Q: What surface does this nanobody cover on its target, a C_GCAxxG_C_C family protein from Bacillota?

The target sequence is: MDKQRLIEDVRKKAEGYFQRGEFFCSEAVVHTINELLGWPYPAEIVRMASGFPIGVGKSGCLCGAVSGGVMALGMVYGRVHGEPMKEKMFPVAAALHDHIKELYKSTCCRVLVKDYEFASPERKAHCVRITGEVAAFIAQKLLEDEEIANKIKTLEEVASCKE

The starting binder is: QLQLVESGGGLVQAGGSMRLSCAASGTNSQYRMGWHRQAPGKQRELVARILLLSPTYDDSVKGRFTISRDNTKNTVYLQMNSLKVEDTAVYYCAAVRLSSGGSLSDVEVYWGQGTQVTVSS

A: It covers helices near both ends of the target chain, one carrying Arg5 and Asp9, the other Lys151, Leu155 and Ala159, plus a helix end and loop running from Glu35 to Tyr41. All structures and binding changes here are computed by a model, not measured.

Q: If a binder with proline in place of Arg32 were built, would it beat the starting design?

A: Probably not; predicted binding is worse. Arg32, in CDR1, rests against the target's Leu155, and with proline the binder cannot be placed reliably. Proline may both lose that contact and constrain the backbone.

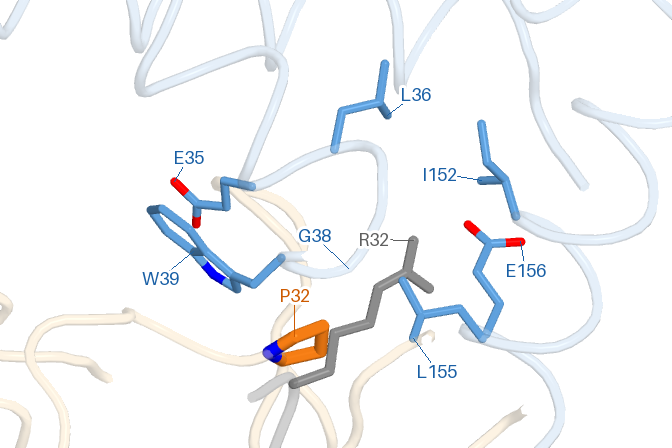
Proline (new side chain, orange) in place of Arg32 (old, gray), with target residues in blue, including Glu35 and Leu155. Dashes in these pictures mark polar contacts in a single prediction; a bond that most other predictions lack is treated as absent in the text.

Q: Leucine in place of Ser105: keep or toss?

A: Toss; predicted binding is far worse. Ser105, in CDR3, only grazes the target's Lys151, and the mutant has no dependable pose. So slight a contact does not explain the loss.

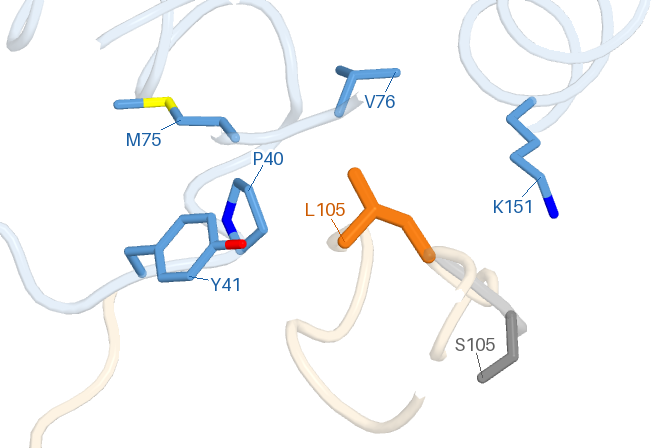
Leucine in place of Ser105, with target Pro40, Tyr41 and Lys151.

Q: How does valine in place of Gly102 alter recognition of the target?

A: Predicted recognition is about the same, so glycine stays. This CDR3 position goes from no consistent contact to a backbone hydrogen bond with the target's Lys151, apparently without net benefit.

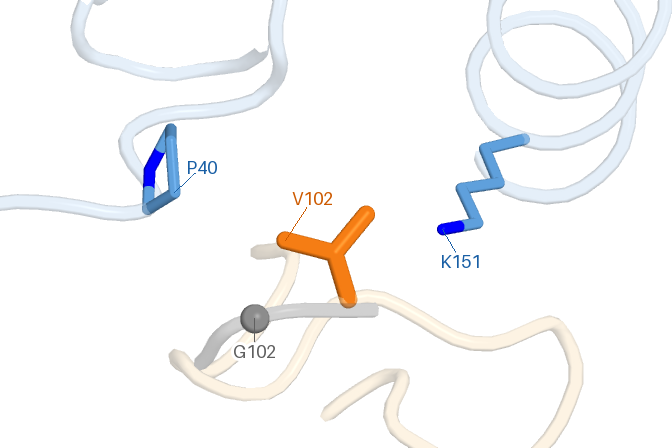
Valine in place of Gly102, with the old binder overlaid on the new pose beside target Pro40 and Lys151.

Q: Compared with the best design so far, does aspartate in place of Pro55 improve binding?

A: No, predicted binding declines sharply. Pro55, in CDR2, just brushes the target's Arg5, and the mutant's placement is uncertain. Proline may matter by shaping the loop, whose neighbouring Ser54 hydrogen-bonds to the target's Arg5 and Asp9.

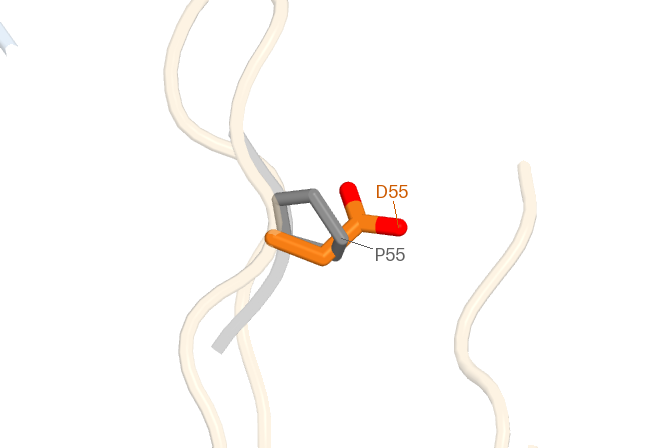
Aspartate in place of Pro55, with no target residue close enough to draw.

Q: Would a candidate with tyrosine in place of Val96 and lysine in place of Ser103 beat the best design so far?

A: Probably not; it is predicted to fall far short. In CDR3, Val96 sits against the target's Leu155, while Ser103 skims its Lys151. No trustworthy pose emerges for the pair. Tyrosine might crowd the helix, or lysine might repel the target's lysine, but their effects cannot be separated.

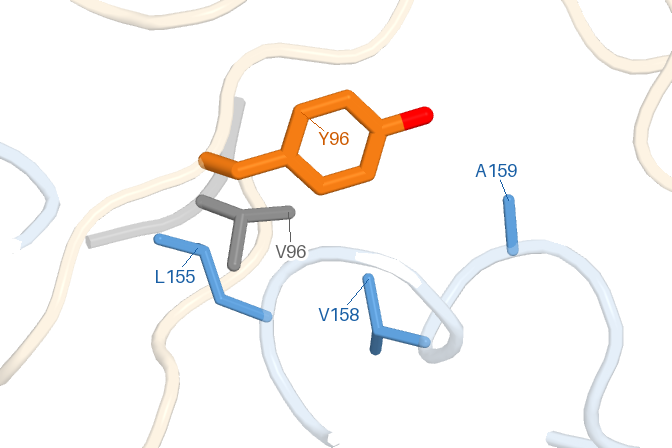
Tyrosine in place of Val96, with target Leu155, Val158 and Ala159.

Q: Keep or toss arginine in place of Leu52?

A: Toss; modelled binding worsens greatly. Leu52, in CDR2, nestles against the target's Asp9, Val10 and Glu35, whereas arginine leaves the docking unresolved. Despite the two acids, this spot seems to suit a compact nonpolar side chain.

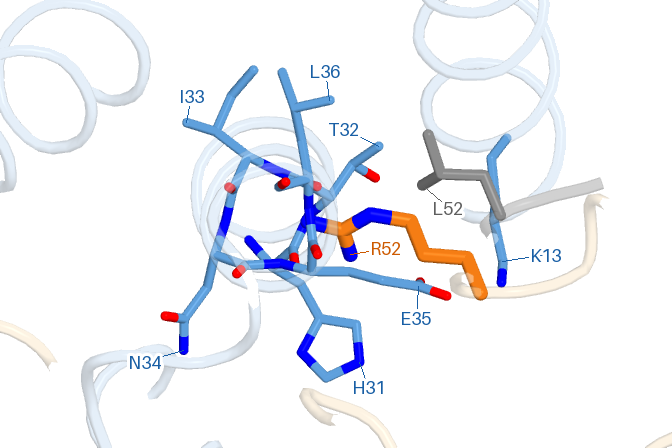
Arginine in place of Leu52, overlaid on the earlier pose, with target Lys13, Thr32, Glu35 and Leu36.

Q: What does phenylalanine in place of Leu52 do to recognition?

A: Recognition is predicted to worsen. Leucine's fit against the target's Asp9, Val10 and Glu35 gives way to an uncertain pose. Being hydrophobic appears insufficient, perhaps because a broad, rigid ring fits poorly.

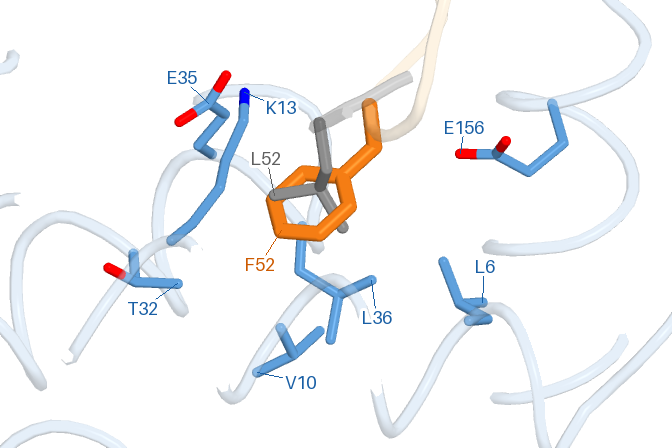
Phenylalanine in place of Leu52, with target Leu6, Val10, Glu35 and Leu36.

Q: Does tryptophan in place of Arg32 improve on the best design so far?

A: Yes, predicted binding improves, and the mutation is carried forward. Where arginine touches only the target's Leu155, tryptophan also lies against Gly38 and Glu156 and hydrogen-bonds to the backbone of Glu35. The binder's Val96 additionally reaches the target's Ala159. The indole ring plausibly helps by bridging loop and helix while offering a hydrogen bond donor.

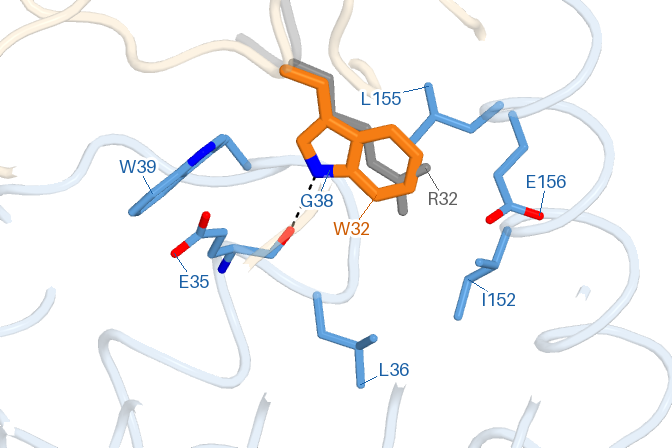
Tryptophan in place of Arg32, with target Glu35, Gly38, Leu155 and Glu156.

Q: Suppose that design had glutamine in place of Arg49 and asparagine in place of Leu52. Would it bind better?

A: Probably not; the prediction is far worse. Beforehand, Arg49 in CDR2 hydrogen-bonds to the target's Ser160, and Leu52 meets its Asp9, Val10 and Glu35. Afterwards there is no convincing arrangement. Losing leucine would fit the earlier results, though neither mutation is tested alone.

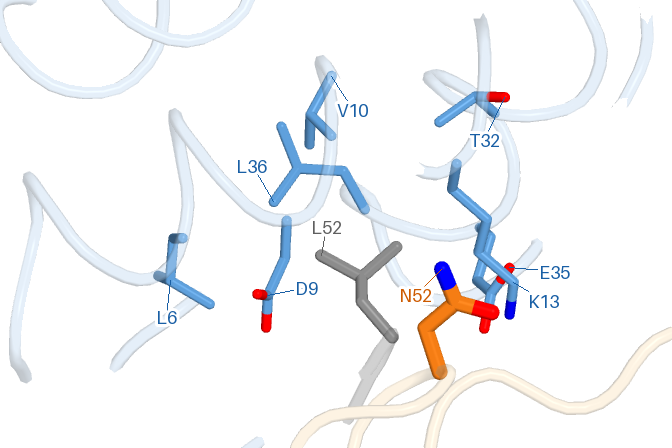
Asparagine in place of Leu52, overlaid on the earlier pose, with target Asp9, Val10 and Glu35.

Q: Leucine in place of Arg49: keep or toss?

A: Either; predicted binding is about level, so arginine remains. Leucine trades the hydrogen bond to the target's Ser160 for nonpolar contact with Ala159, and the binder's Leu52 gains a backbone hydrogen bond to the target's Glu35. These changes may offset each other.

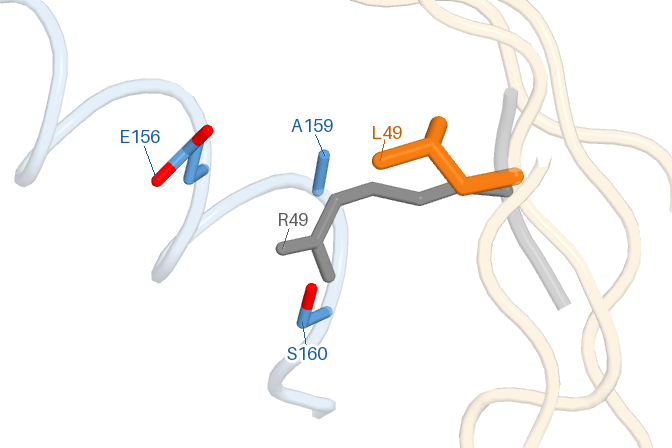
Leucine in place of Arg49, with target Glu156, Ala159 and Ser160.

Q: How is recognition altered by arginine in place of Trp32 together with threonine in place of Ser99?

A: It worsens in the prediction. Arginine retains the target's Leu155 but loses Glu35, Gly38 and Glu156. Hydrogen bonds also vanish from binder Arg49 to target Ser160, and from binder Arg97 to the backbone of target Pro40. Position 99, in CDR3, hardly reaches that proline with either residue. Given the earlier single mutation at position 32, losing tryptophan is the likelier cause.

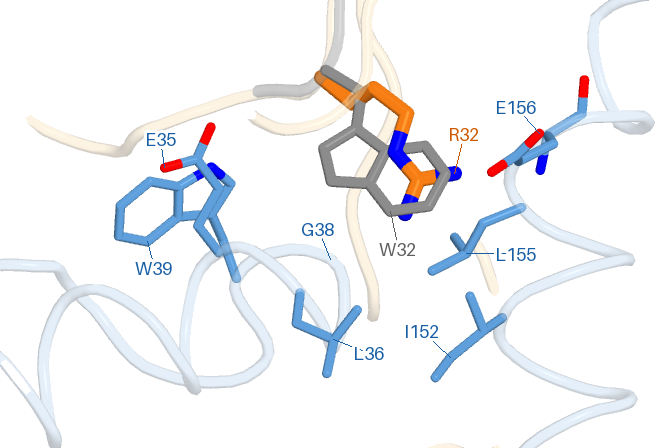
Arginine in place of Trp32, with target Glu35, Gly38, Leu155 and Glu156.

Q: Against the best design so far, is binding improved by tyrosine in place of Leu52 plus isoleucine in place of Leu98?

A: No, computed binding drops steeply. Leu98, in CDR3, touches the target's Leu155 and shares a backbone hydrogen bond with its Gly38. The mutant's pose is too doubtful to show whether these contacts, or those of binder Leu52, survive. Another ring at position 52 is suspect, but isoleucine could also contribute.

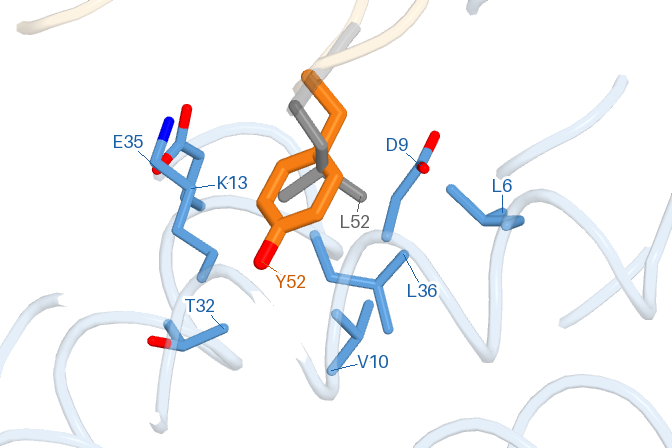
Tyrosine in place of Leu52, with target Asp9, Val10 and Glu35.

Q: If built, would a candidate with methionine in place of Leu98 and glycine in place of Ser100 beat the best design so far?

A: Most likely, yes; predicted binding is far better, and both mutations are carried forward. Methionine preserves leucine's contacts and also settles against the target's Gly38, Pro40 and Lys151. Glycine has no steady contact, giving up serine's hydrogen bonds to the backbone of target Pro40 and its contact with Tyr41. However, binder Gly102 gains a backbone hydrogen bond to that tyrosine, and binder Leu104 reaches target Ile148. A pliable side chain and a freer backbone may together let CDR3 seat better.

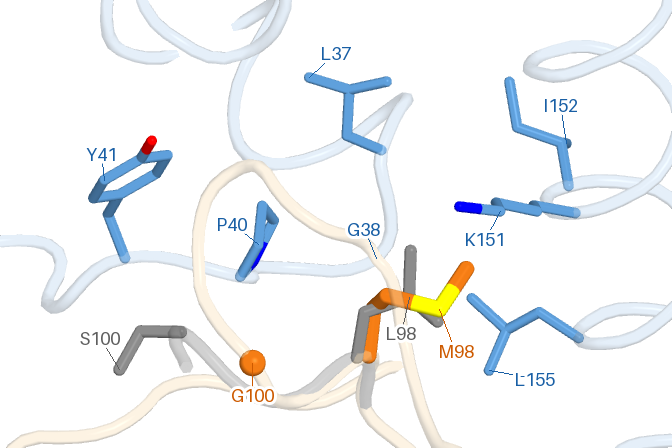
Methionine in place of Leu98 and glycine in place of Ser100, with target Gly38, Pro40, Tyr41, Lys151 and Leu155.

Q: Is lysine in place of Gln30 one to keep or toss?

A: Either; expected binding is essentially unaffected, and glutamine stays. Both residues lean on the target's Trp39 from CDR1, and lysine also reaches Ala43. Elsewhere, binder Arg69 forms a salt bridge with target Glu35 but approaches the like-charged target Lys13, possibly cancelling the benefit.

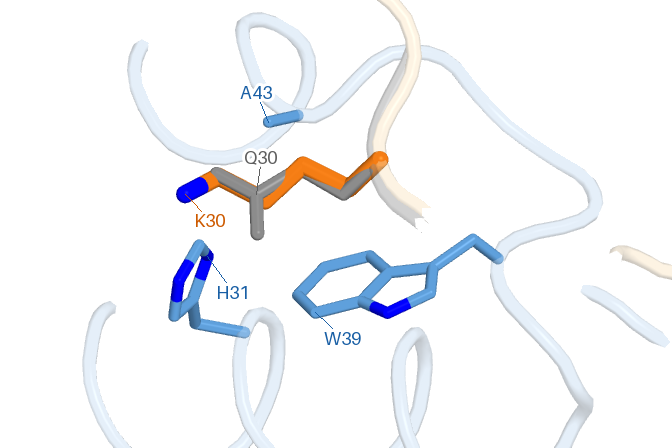
Lysine in place of Gln30, with target His31, Trp39 and Ala43.

Q: How does leucine in place of Met98 change recognition?

A: Modelled recognition worsens, so methionine stays. Leucine holds the backbone bond to target Gly38, but its packing shrinks to target Leu155 alone. New hydrogen bonds link binder Asn28, Gly100 and Gly101 to target Glu44, Pro40 and Tyr41, respectively. Meanwhile, binder Val96, Gly102 and Leu104 lose their respective contacts with target Leu155, Tyr41 and Ile148. This isolates a contribution from methionine, probably through broader packing, without excluding one from the binder's Gly100.

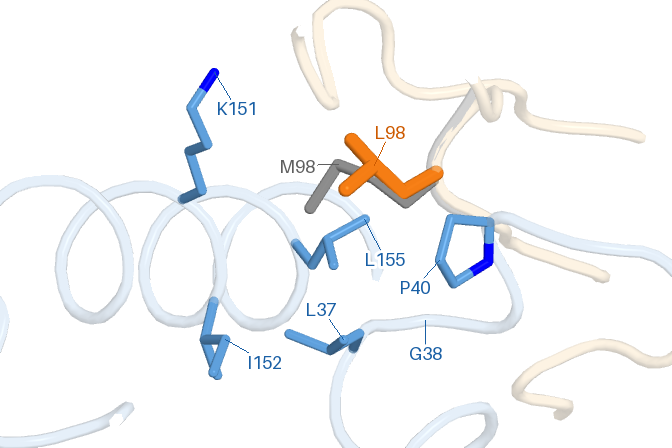
Leucine in place of Met98, with target Gly38, Pro40, Lys151 and Leu155.

Q: Does isoleucine in place of Leu51 give better binding than the best design so far?

A: Yes, predicted binding improves, and the mutation is kept. In CDR2, leucine touches the target's Leu6 and Glu156, while isoleucine retains only Glu156. The binder's Leu53 gains a backbone hydrogen bond to target Asp9. Branching nearer the backbone may position the loop better, since isoleucine's own contacts do not explain the gain.

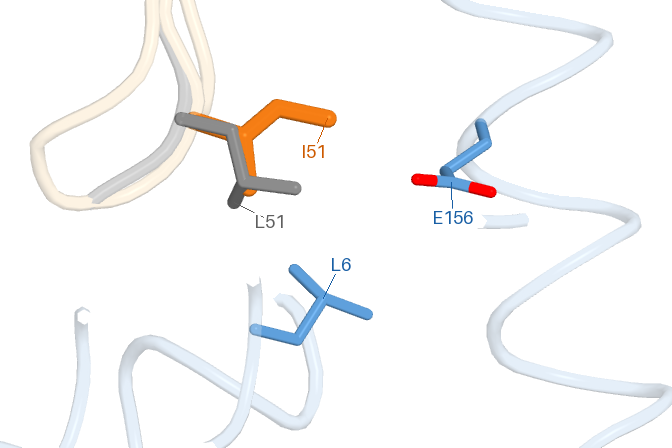
Isoleucine in place of Leu51, with target Leu6 and Glu156.

Q: Which design is best overall?

A: The one with tryptophan in place of Arg32, isoleucine in place of Leu51, methionine in place of Leu98 and glycine in place of Ser100. Its predicted binding is far better than the starting design's, and its interface is modelled with confidence.

Its sequence is: QLQLVESGGGLVQAGGSMRLSCAASGTNSQYWMGWHRQAPGKQRELVARIILLSPTYDDSVKGRFTISRDNTKNTVYLQMNSLKVEDTAVYYCAAVRMSGGGSLSDVEVYWGQGTQVTVSS

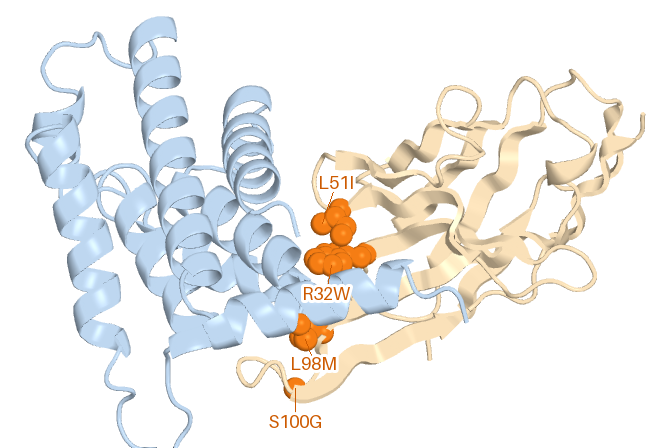
The whole final complex, with the target pale blue, the binder pale orange and side chains that differ from the start as orange spheres.

Q: What does this target want from a binder?

A: The predictions favor side chains that bridge the target's Gly38 loop and Leu155 helix: a broad, hydrogen-bonding tryptophan at binder position 32 and a flexible, nonpolar methionine at 98, accompanied by glycine at 100. The binder's Val96, Leu104 and Val107 extend the nonpolar contact along that helix. In CDR2, they favor isoleucine at 51 and leucine at 52, with Leu53 and Ser54 hydrogen-bonding to the target's Asp9.

Binder positions 30, 49 and 102 each tolerate a single mutation without predicted gain, so an added contact need not help. The predictions disfavor replacing the binder's Leu52, since every candidate with a charged, polar or aromatic residue there falls behind. They also argue against proline at 32, aspartate at 55, leucine at 105, and tyrosine at 96 paired with lysine at 103.